# Shaping a nanobody against an archaeal PfkB protein

The target is a carbohydrate kinase PfkB domain-containing protein from a Euryarchaeota archaeon, possibly just one domain of it. The site combines beta strands with neighboring helices.

Target sequence: MAQAKRFLRVASTEGLLRFTAVVVATLGPRGSAIYSRDGKIRIPRVPPKRVVDVTGAGDAYRAGFYAGLSRGLDLRRCGILGSSVASFVVEAPGTQTHLPTWAQALSRARKFASF

Starting nanobody: QVQLVESGGGLVQAGGSLRLSCAVSGRTFSPPFAGWFRQAPGKEREFVATILWDKGRTLYADSVKGRFTISRDTAKNMVFLQMNSLKIEDTALYYCAVGSAARVAFVEDESDYHYWGQGTQVTVSS

Computed backbone of the complex, before any changes:
């Protein structure tokens, strides 16, 4: 949570009046959507091997999304990475017992886009 | 300098309806999104609904889909929550909140809402 907030640092008050934010809406089992100046991007759900516990799926998505942003990836790839990280986290109870490595997250993500 | 004031809460019987209002004041700007959250006694605050300001797209928590409608009046800087078919589990303190411009916002996450009202109580009785 604290690390994710650094990417969300709010611009000045004038920024609030002039700029379109990038807005991410998670849609549960149907994937996610990203809204930006260029329109809407629908992000497919990266399937887990099985769903055991959805606790922490949102935080996992956010972490994968920010990892993509930090690497300069476009919004669609960031969303696919978010979904990929979430797909691992939901496979076990708790939020910290199934964090994927970067290579693992990419392996599932590559089924949906080039990385 | 942004202030949010909720109103419209109260006591209502199950199956009834209420309309919450939220006035956003202090500036002549449009937030990128606005939403409603609620907190029942002994529980964490949870997402209810959000509306994207410019195009009016809405998102709802599964527990309220089909029963609640979020809307806004861009001219008056107001946000509304029409709550129909109320259930006892809808009893909570309801907060209006708005986000601010950022590179990325996750609209179901309360940490992405930077301005909050003090809340209005909704109590649903059997």
């Amino acid at each position: 949570m604290a690390q994710a907030k650094r990417f969300l640092r709010v611009a000045s008050t004038e920024g609030l009046l002039r700029f379109t934010a990038v807005v991410v809406a998670t849609l549960g089992p149907r994937g996610s959507a990203i809204y930006s100046r260029d329109g809407k991007i629908r992000i497919p759900r990266v399937p887990p091997k099985r769903v055991v516990d959805v606790t922490g799926a949102g935080d996992a998505y956010r972490a994968g999304f920010y990892a993509g942003l930090s690497r300069g990836l476009d919004l669609r790839r960031c969303g696919i990475l978010g979904s990929s990280v979430a797909s691992f986290v939901v496979e076990a109870p708790g939020t910290q017992t199934h964090l994927p490595t970067w290579a693992q997250a990419l392996s599932r993500a590559r089924k949906f886009a080039s990385f | 300098q942004v202030q949010l004031v909720e109103s419209g809460g109260g006591l209502v019987q199950a199956g009834g309806s209420l309309r919450l209002s939220c006035a956003v004041s202090g500036r002549t700007f449009s937030p990128p999104f606005a939403g409603w959250f609620r907190q029942a006694p002994g529980k964490e605050r949870e997402f209810v609904a959000t509306i994207l300001w410019d195009k009016g797209r809405t998102l709802y928590a599964d527990s309220v889909k089909g029963r609640f409608t979020i809307s806004r009046d861009t001219a008056k800087n107001m946000v509304f929550l029409q709550m129909n078919s109320l259930k006892i589990e809808d009893t909570a303190l309801y907060y209006c909140a708005v986000g601010s411009a950022a590179r990325v916002a996750f609209v179901e996450d309360e940490s992405d809402y930077h301005y909050w009202g003090q809340g209005t109580q909704v109590t649903v009785s059997s």

Residues are numbered sequentially along each chain, not by an antibody scheme. Every structure and outcome here reflects how a computational model sees the interface, and none is a laboratory measurement. Each round alters the working design, the best binder so far.

## CDR3 and CDR2 across the helices and strands

What does serine in place of Phe106, in the binder's CDR3, do? It is predicted to weaken binding greatly. The phenylalanine lies against the target's Val24, Tyr61, Arg62, Phe65 and Tyr66, and with serine the model cannot place the binder reliably. A small polar group probably cannot fill this largely hydrophobic space.

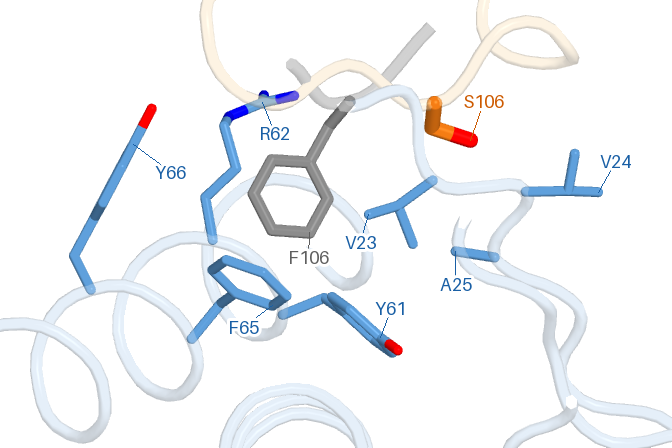
Serine (orange) in place of Phe106 (gray), with target residues in blue, including Val24, Tyr61, Phe65 and Tyr66. In every panel, a dashed line is a polar contact in that particular model; the text counts only contacts that most of the models share.

How does the binder fare with aspartate in place of Arg57 in CDR2, plus proline in place of Ala101 and glycine in place of Ala105 in CDR3? Predicted binding is improved, and all three are kept. Arg57 sat near the target's similarly charged Lys40. Aspartate removes that pairing and adds a hydrogen bond to the existing contact with the target's Tyr35. Position 101 goes from grazing the target's Phe19 to grazing its Ala21, while Gly105 preserves backbone hydrogen bonds to the target's Val22 and Val24. Charge relief is a plausible cause, but no replacement is isolated.

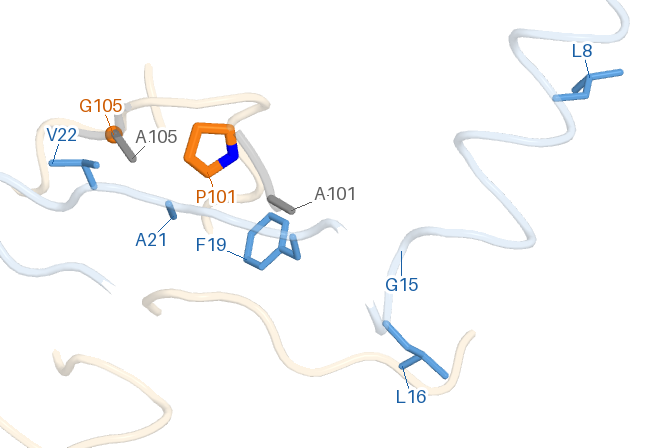
Glycine in place of Ala105 and proline in place of Ala101, with the target's Phe19, Ala21 and Val22.

What follows from phenylalanine in place of Leu52 in CDR2, with tyrosine in place of Val104 and tryptophan in place of Phe106 in CDR3? This variant is far less likely to bind, by the model, and is dropped. Position 52 now reaches the target's Val23 as well as Tyr35. Position 104 keeps the target's Phe65 but trades Tyr66 for Val22 and Leu69, and Trp106 retains the old ring's partners. The added bulk may crowd the interface, though this round cannot assign blame.

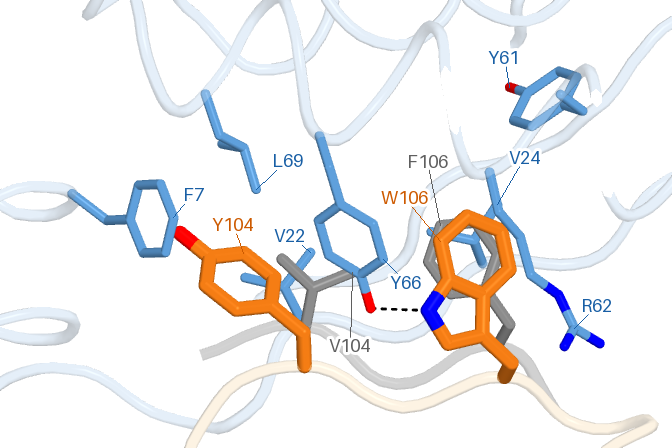
Tryptophan in place of Phe106 and tyrosine in place of Val104, with the target's Val22, Tyr61, Tyr66 and Leu69.

What about asparagine in place of Asp109 in CDR3? Predicted binding is essentially unchanged, so aspartate stays. Its salt bridge with the target's Arg62 becomes a simple contact, and the binder's Asp112 loses its own bridge to that arginine. Meanwhile, the binder's Val104 gains contact with the target's Val22. Either these bridges contribute little or the changes offset one another.

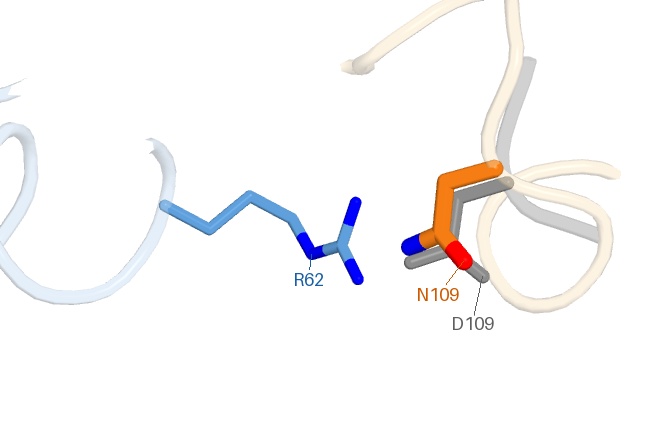
Asparagine in place of Asp109, with the target's Arg62.

How does valine in place of Leu59, in CDR2, affect the design? It is predicted to strengthen binding and joins the working design. Both side chains touch the target's Ala25, but the binder shifts position. The shorter one may let it settle more comfortably while preserving a hydrophobic contact.

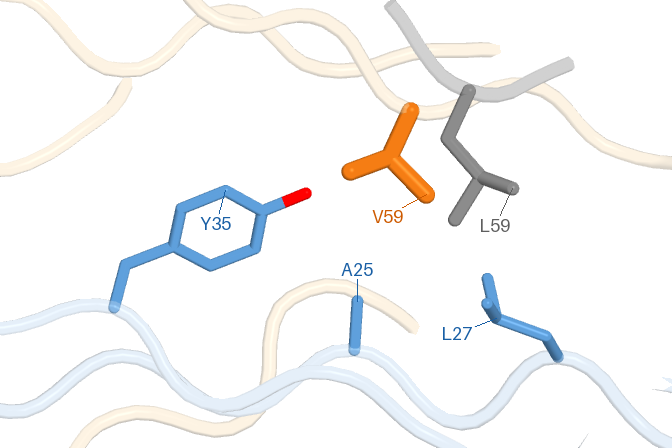
Valine in place of Leu59, with the target's Ala25, Leu27 and Tyr35.

## CDR1 and the target's strand

What happens with isoleucine in place of Pro32 in CDR1? The design is more likely to bind, by the model, and isoleucine is carried forward. Proline only brushes the target's Ala21, and isoleucine brushes its Val23 too. Elsewhere, the binder's Asp109 no longer sits near the target's like-charged Asp59. Extra hydrophobic reach or a freer backbone could help, but such light contacts leave the cause uncertain.

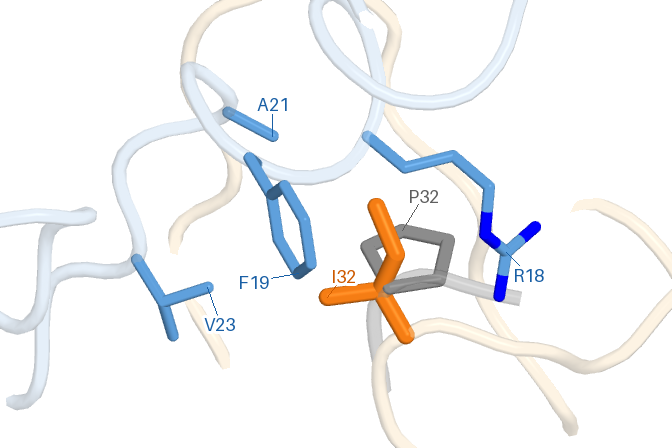
Isoleucine in place of Pro32, with the target's Ala21 and Val23.

And isoleucine in place of Pro31, next door? Predicted binding stays about the same, and proline remains. Neither residue has a lasting contact with the target, which probably explains the indifference.

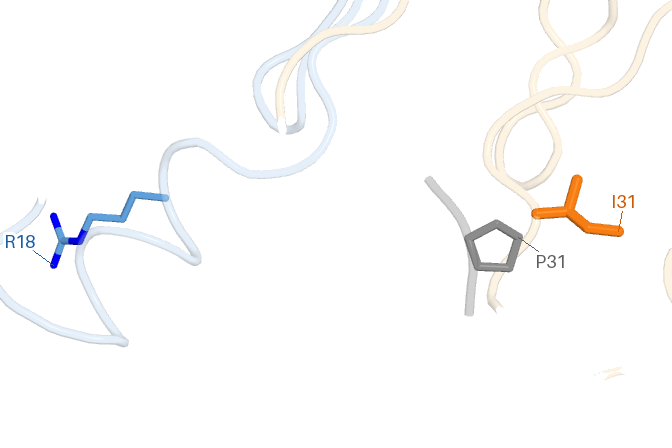
Isoleucine in place of Pro31, with the target's Arg18.

What comes of tyrosine in place of Phe33, glycine in place of Val59 and arginine in place of Glu108, one in each CDR? Together they are predicted to impair binding severely, and none is kept. Tyr33 still meets the target's Val23, but Gly59 loses the target's Ala25. Arg108 touches the target's Thr26 without glutamate's hydrogen bonds to its backbone and side chain. The binder shifts: its Asp57 gains a hydrogen bond to the target's Tyr35 and a salt bridge to Lys40, while its Asp109 again nears the target's Asp59. The losses seem to outweigh the gains, though each replacement's share is unknown.

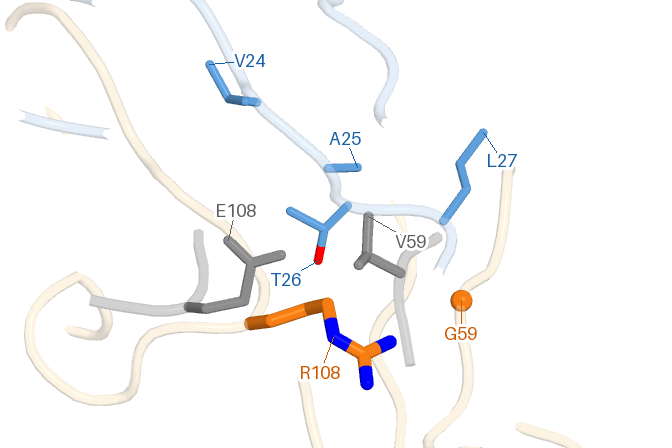
Arginine in place of Glu108 and glycine in place of Val59, with the target's Ala25 and Thr26.

What does tryptophan in place of Phe33 do alone? Predicted binding is sharply reduced, so phenylalanine stays. Either ring touches the target's Val23, but with tryptophan the binder moves, suggesting that the larger ring does not fit the previous arrangement.

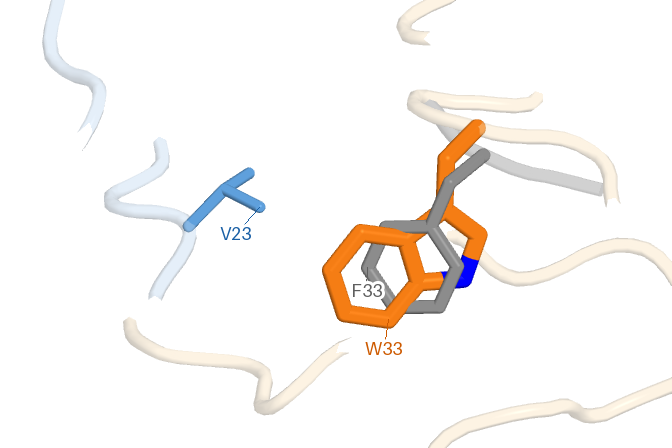
Tryptophan in place of Phe33, with the target's Val23.

## The helix face, the strands and the rim

How does tyrosine in place of Phe106 fare? It is predicted to weaken binding and is set aside. The ring keeps the target's Val24, Tyr61 and Arg62 but loses Phe65 and Tyr66, while the binder's Lys55 gains a hydrogen bond to the backbone of the target's Arg37. The added hydroxyl may suit these hydrophobic surroundings poorly.

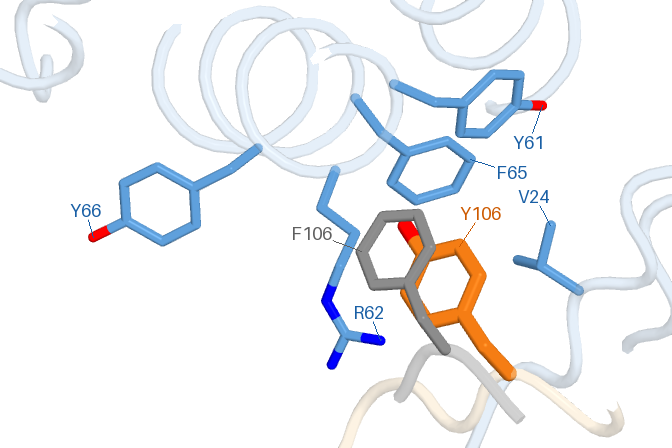
Tyrosine in place of Phe106, with the target's Val24, Tyr61, Arg62, Phe65 and Tyr66.

What does serine in place of Phe106 do in the current working design? Predicted binding is again greatly reduced, and serine is rejected. Without the ring spanning the target's Val24 and helical residues, the model finds no dependable placement. The intervening gains apparently cannot substitute for it.

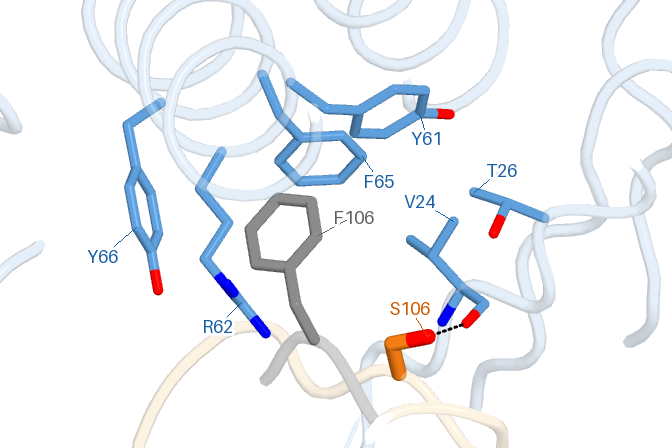
Serine in place of Phe106, with the target's Val24, Tyr61, Phe65 and Tyr66.

What about phenylalanine in place of Leu52 by itself? By the model, the design is much less likely to bind, so leucine stays. Both residues rest against the target's Val23 and Tyr35, so the contacts do not explain the result. The rigid ring may simply fit less well.

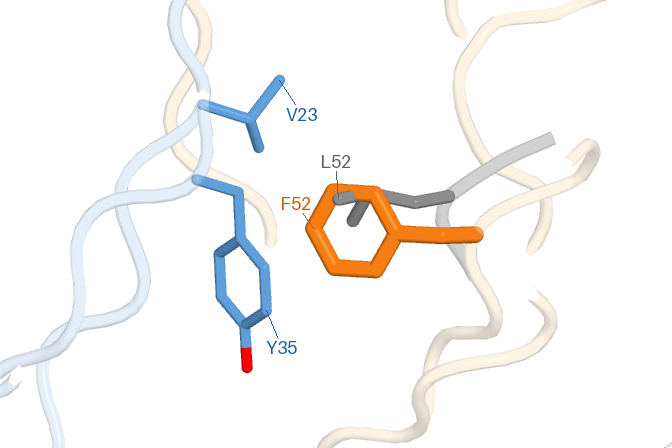
Phenylalanine in place of Leu52, with the target's Val23 and Tyr35.

What results from alanine in place of Ser30 and histidine in place of Pro31 in CDR1, with glutamine in place of Phe106? The set is predicted to impair binding heavily and is discarded. Positions 30 and 31 have no stable target contact before or after. Glutamine exchanges the ring's packing for a hydrogen bond to the backbone of the target's Gly58. The binder shifts, its Phe33 slides from the target's Val23 to Val22, its Val59 leaves the target's Ala25, and its Arg103 loses a backbone bond to the target's Val22. Earlier rounds make position 106 the likeliest cause, although it is not isolated here.

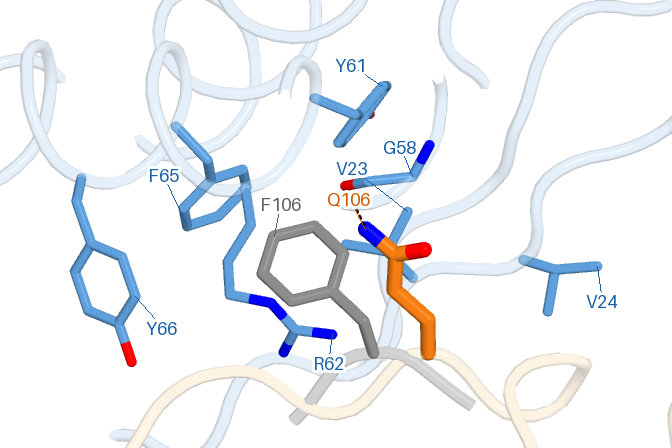
Glutamine in place of Phe106, with the target's Gly58, Tyr61, Phe65 and Tyr66.

How does CDR3 respond to leucine in place of Phe106, tryptophan in place of Glu108 and glutamate in place of Asp109? Predicted binding is reduced by a wide margin, and the working design stands. Leucine touches the target's Val23, Gly58 and Arg62 but none of its aromatic rings. Tryptophan spreads over the target's Val23, Val24, Ala25 and Leu27, giving up the hydrogen bonds to Thr26. Glu109 meets the target's Gly58 instead of bridging to Arg62, and the binder's Arg103 loses its backbone bond. New hydrophobic contact apparently does not repay these combined losses.

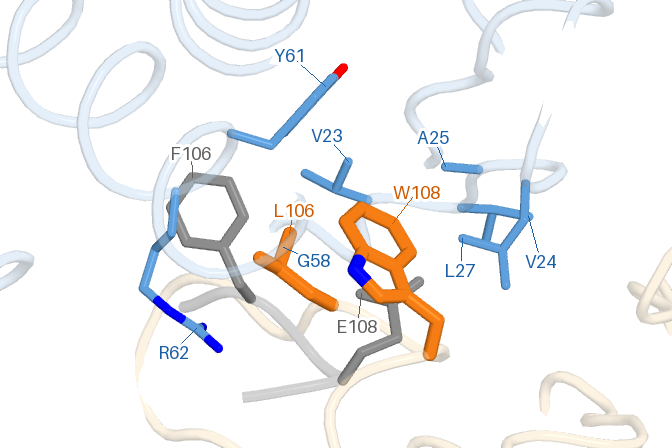
Leucine in place of Phe106 and tryptophan in place of Glu108, with the target's Val23, Leu27, Gly58 and Arg62.

What does asparagine in place of Ser30 do? Predicted binding is about level, and serine stays. Neither side chain consistently reaches the target, so this CDR1 position probably matters little.

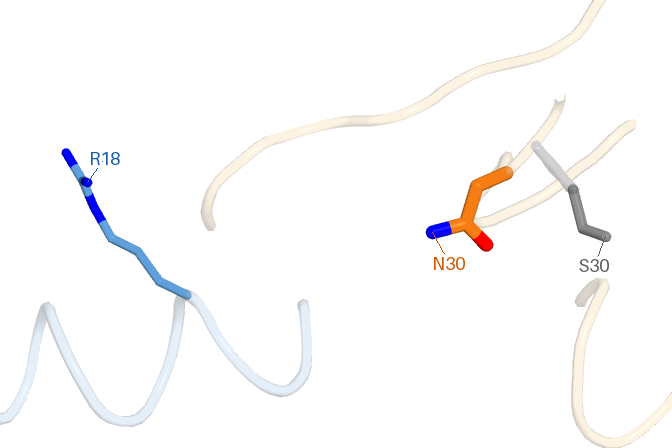
Asparagine in place of Ser30, with the target's Arg18.

## The whole interface

The best design carries Ile32, Asp57, Val59, Pro101 and Gly105. It is predicted to bind far better than the starting nanobody, and its interface is modelled with confidence.

Final sequence: QVQLVESGGGLVQAGGSLRLSCAVSGRTFSPIFAGWFRQAPGKEREFVATILWDKGDTVYADSVKGRFTISRDTAKNMVFLQMNSLKIEDTALYYCAVGSPARVGFVEDESDYHYWGQGTQVTVSS

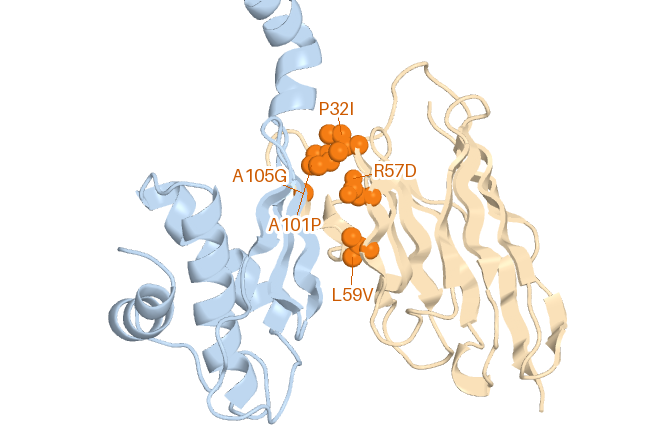
The final complex, with the target pale blue, the binder pale orange and side chains that differ from the start as orange spheres.

The predictions favor a CDR3 whose backbone, at positions 103, 105 and 107, pairs with the target's strand at Val22 and Val24. They favor phenylalanine at binder position 106, reaching the target's helical aromatics alongside the binder's Val104. Glutamate at binder position 108 supplies hydrogen bonds to the target's Thr26, though it is never replaced alone, while the charge at binder position 109 appears dispensable.

Around this core, the model prefers the binder's hydrophobic Phe33, Leu52 and Val59 over the target's Val23, Tyr35 and Ala25, with isoleucine at binder position 32 and possibly an acidic residue at 57. Binder positions 30 and 31 seem to offer little. The predictions argue against polar replacements at 106, tryptophan at 33 and phenylalanine at 52.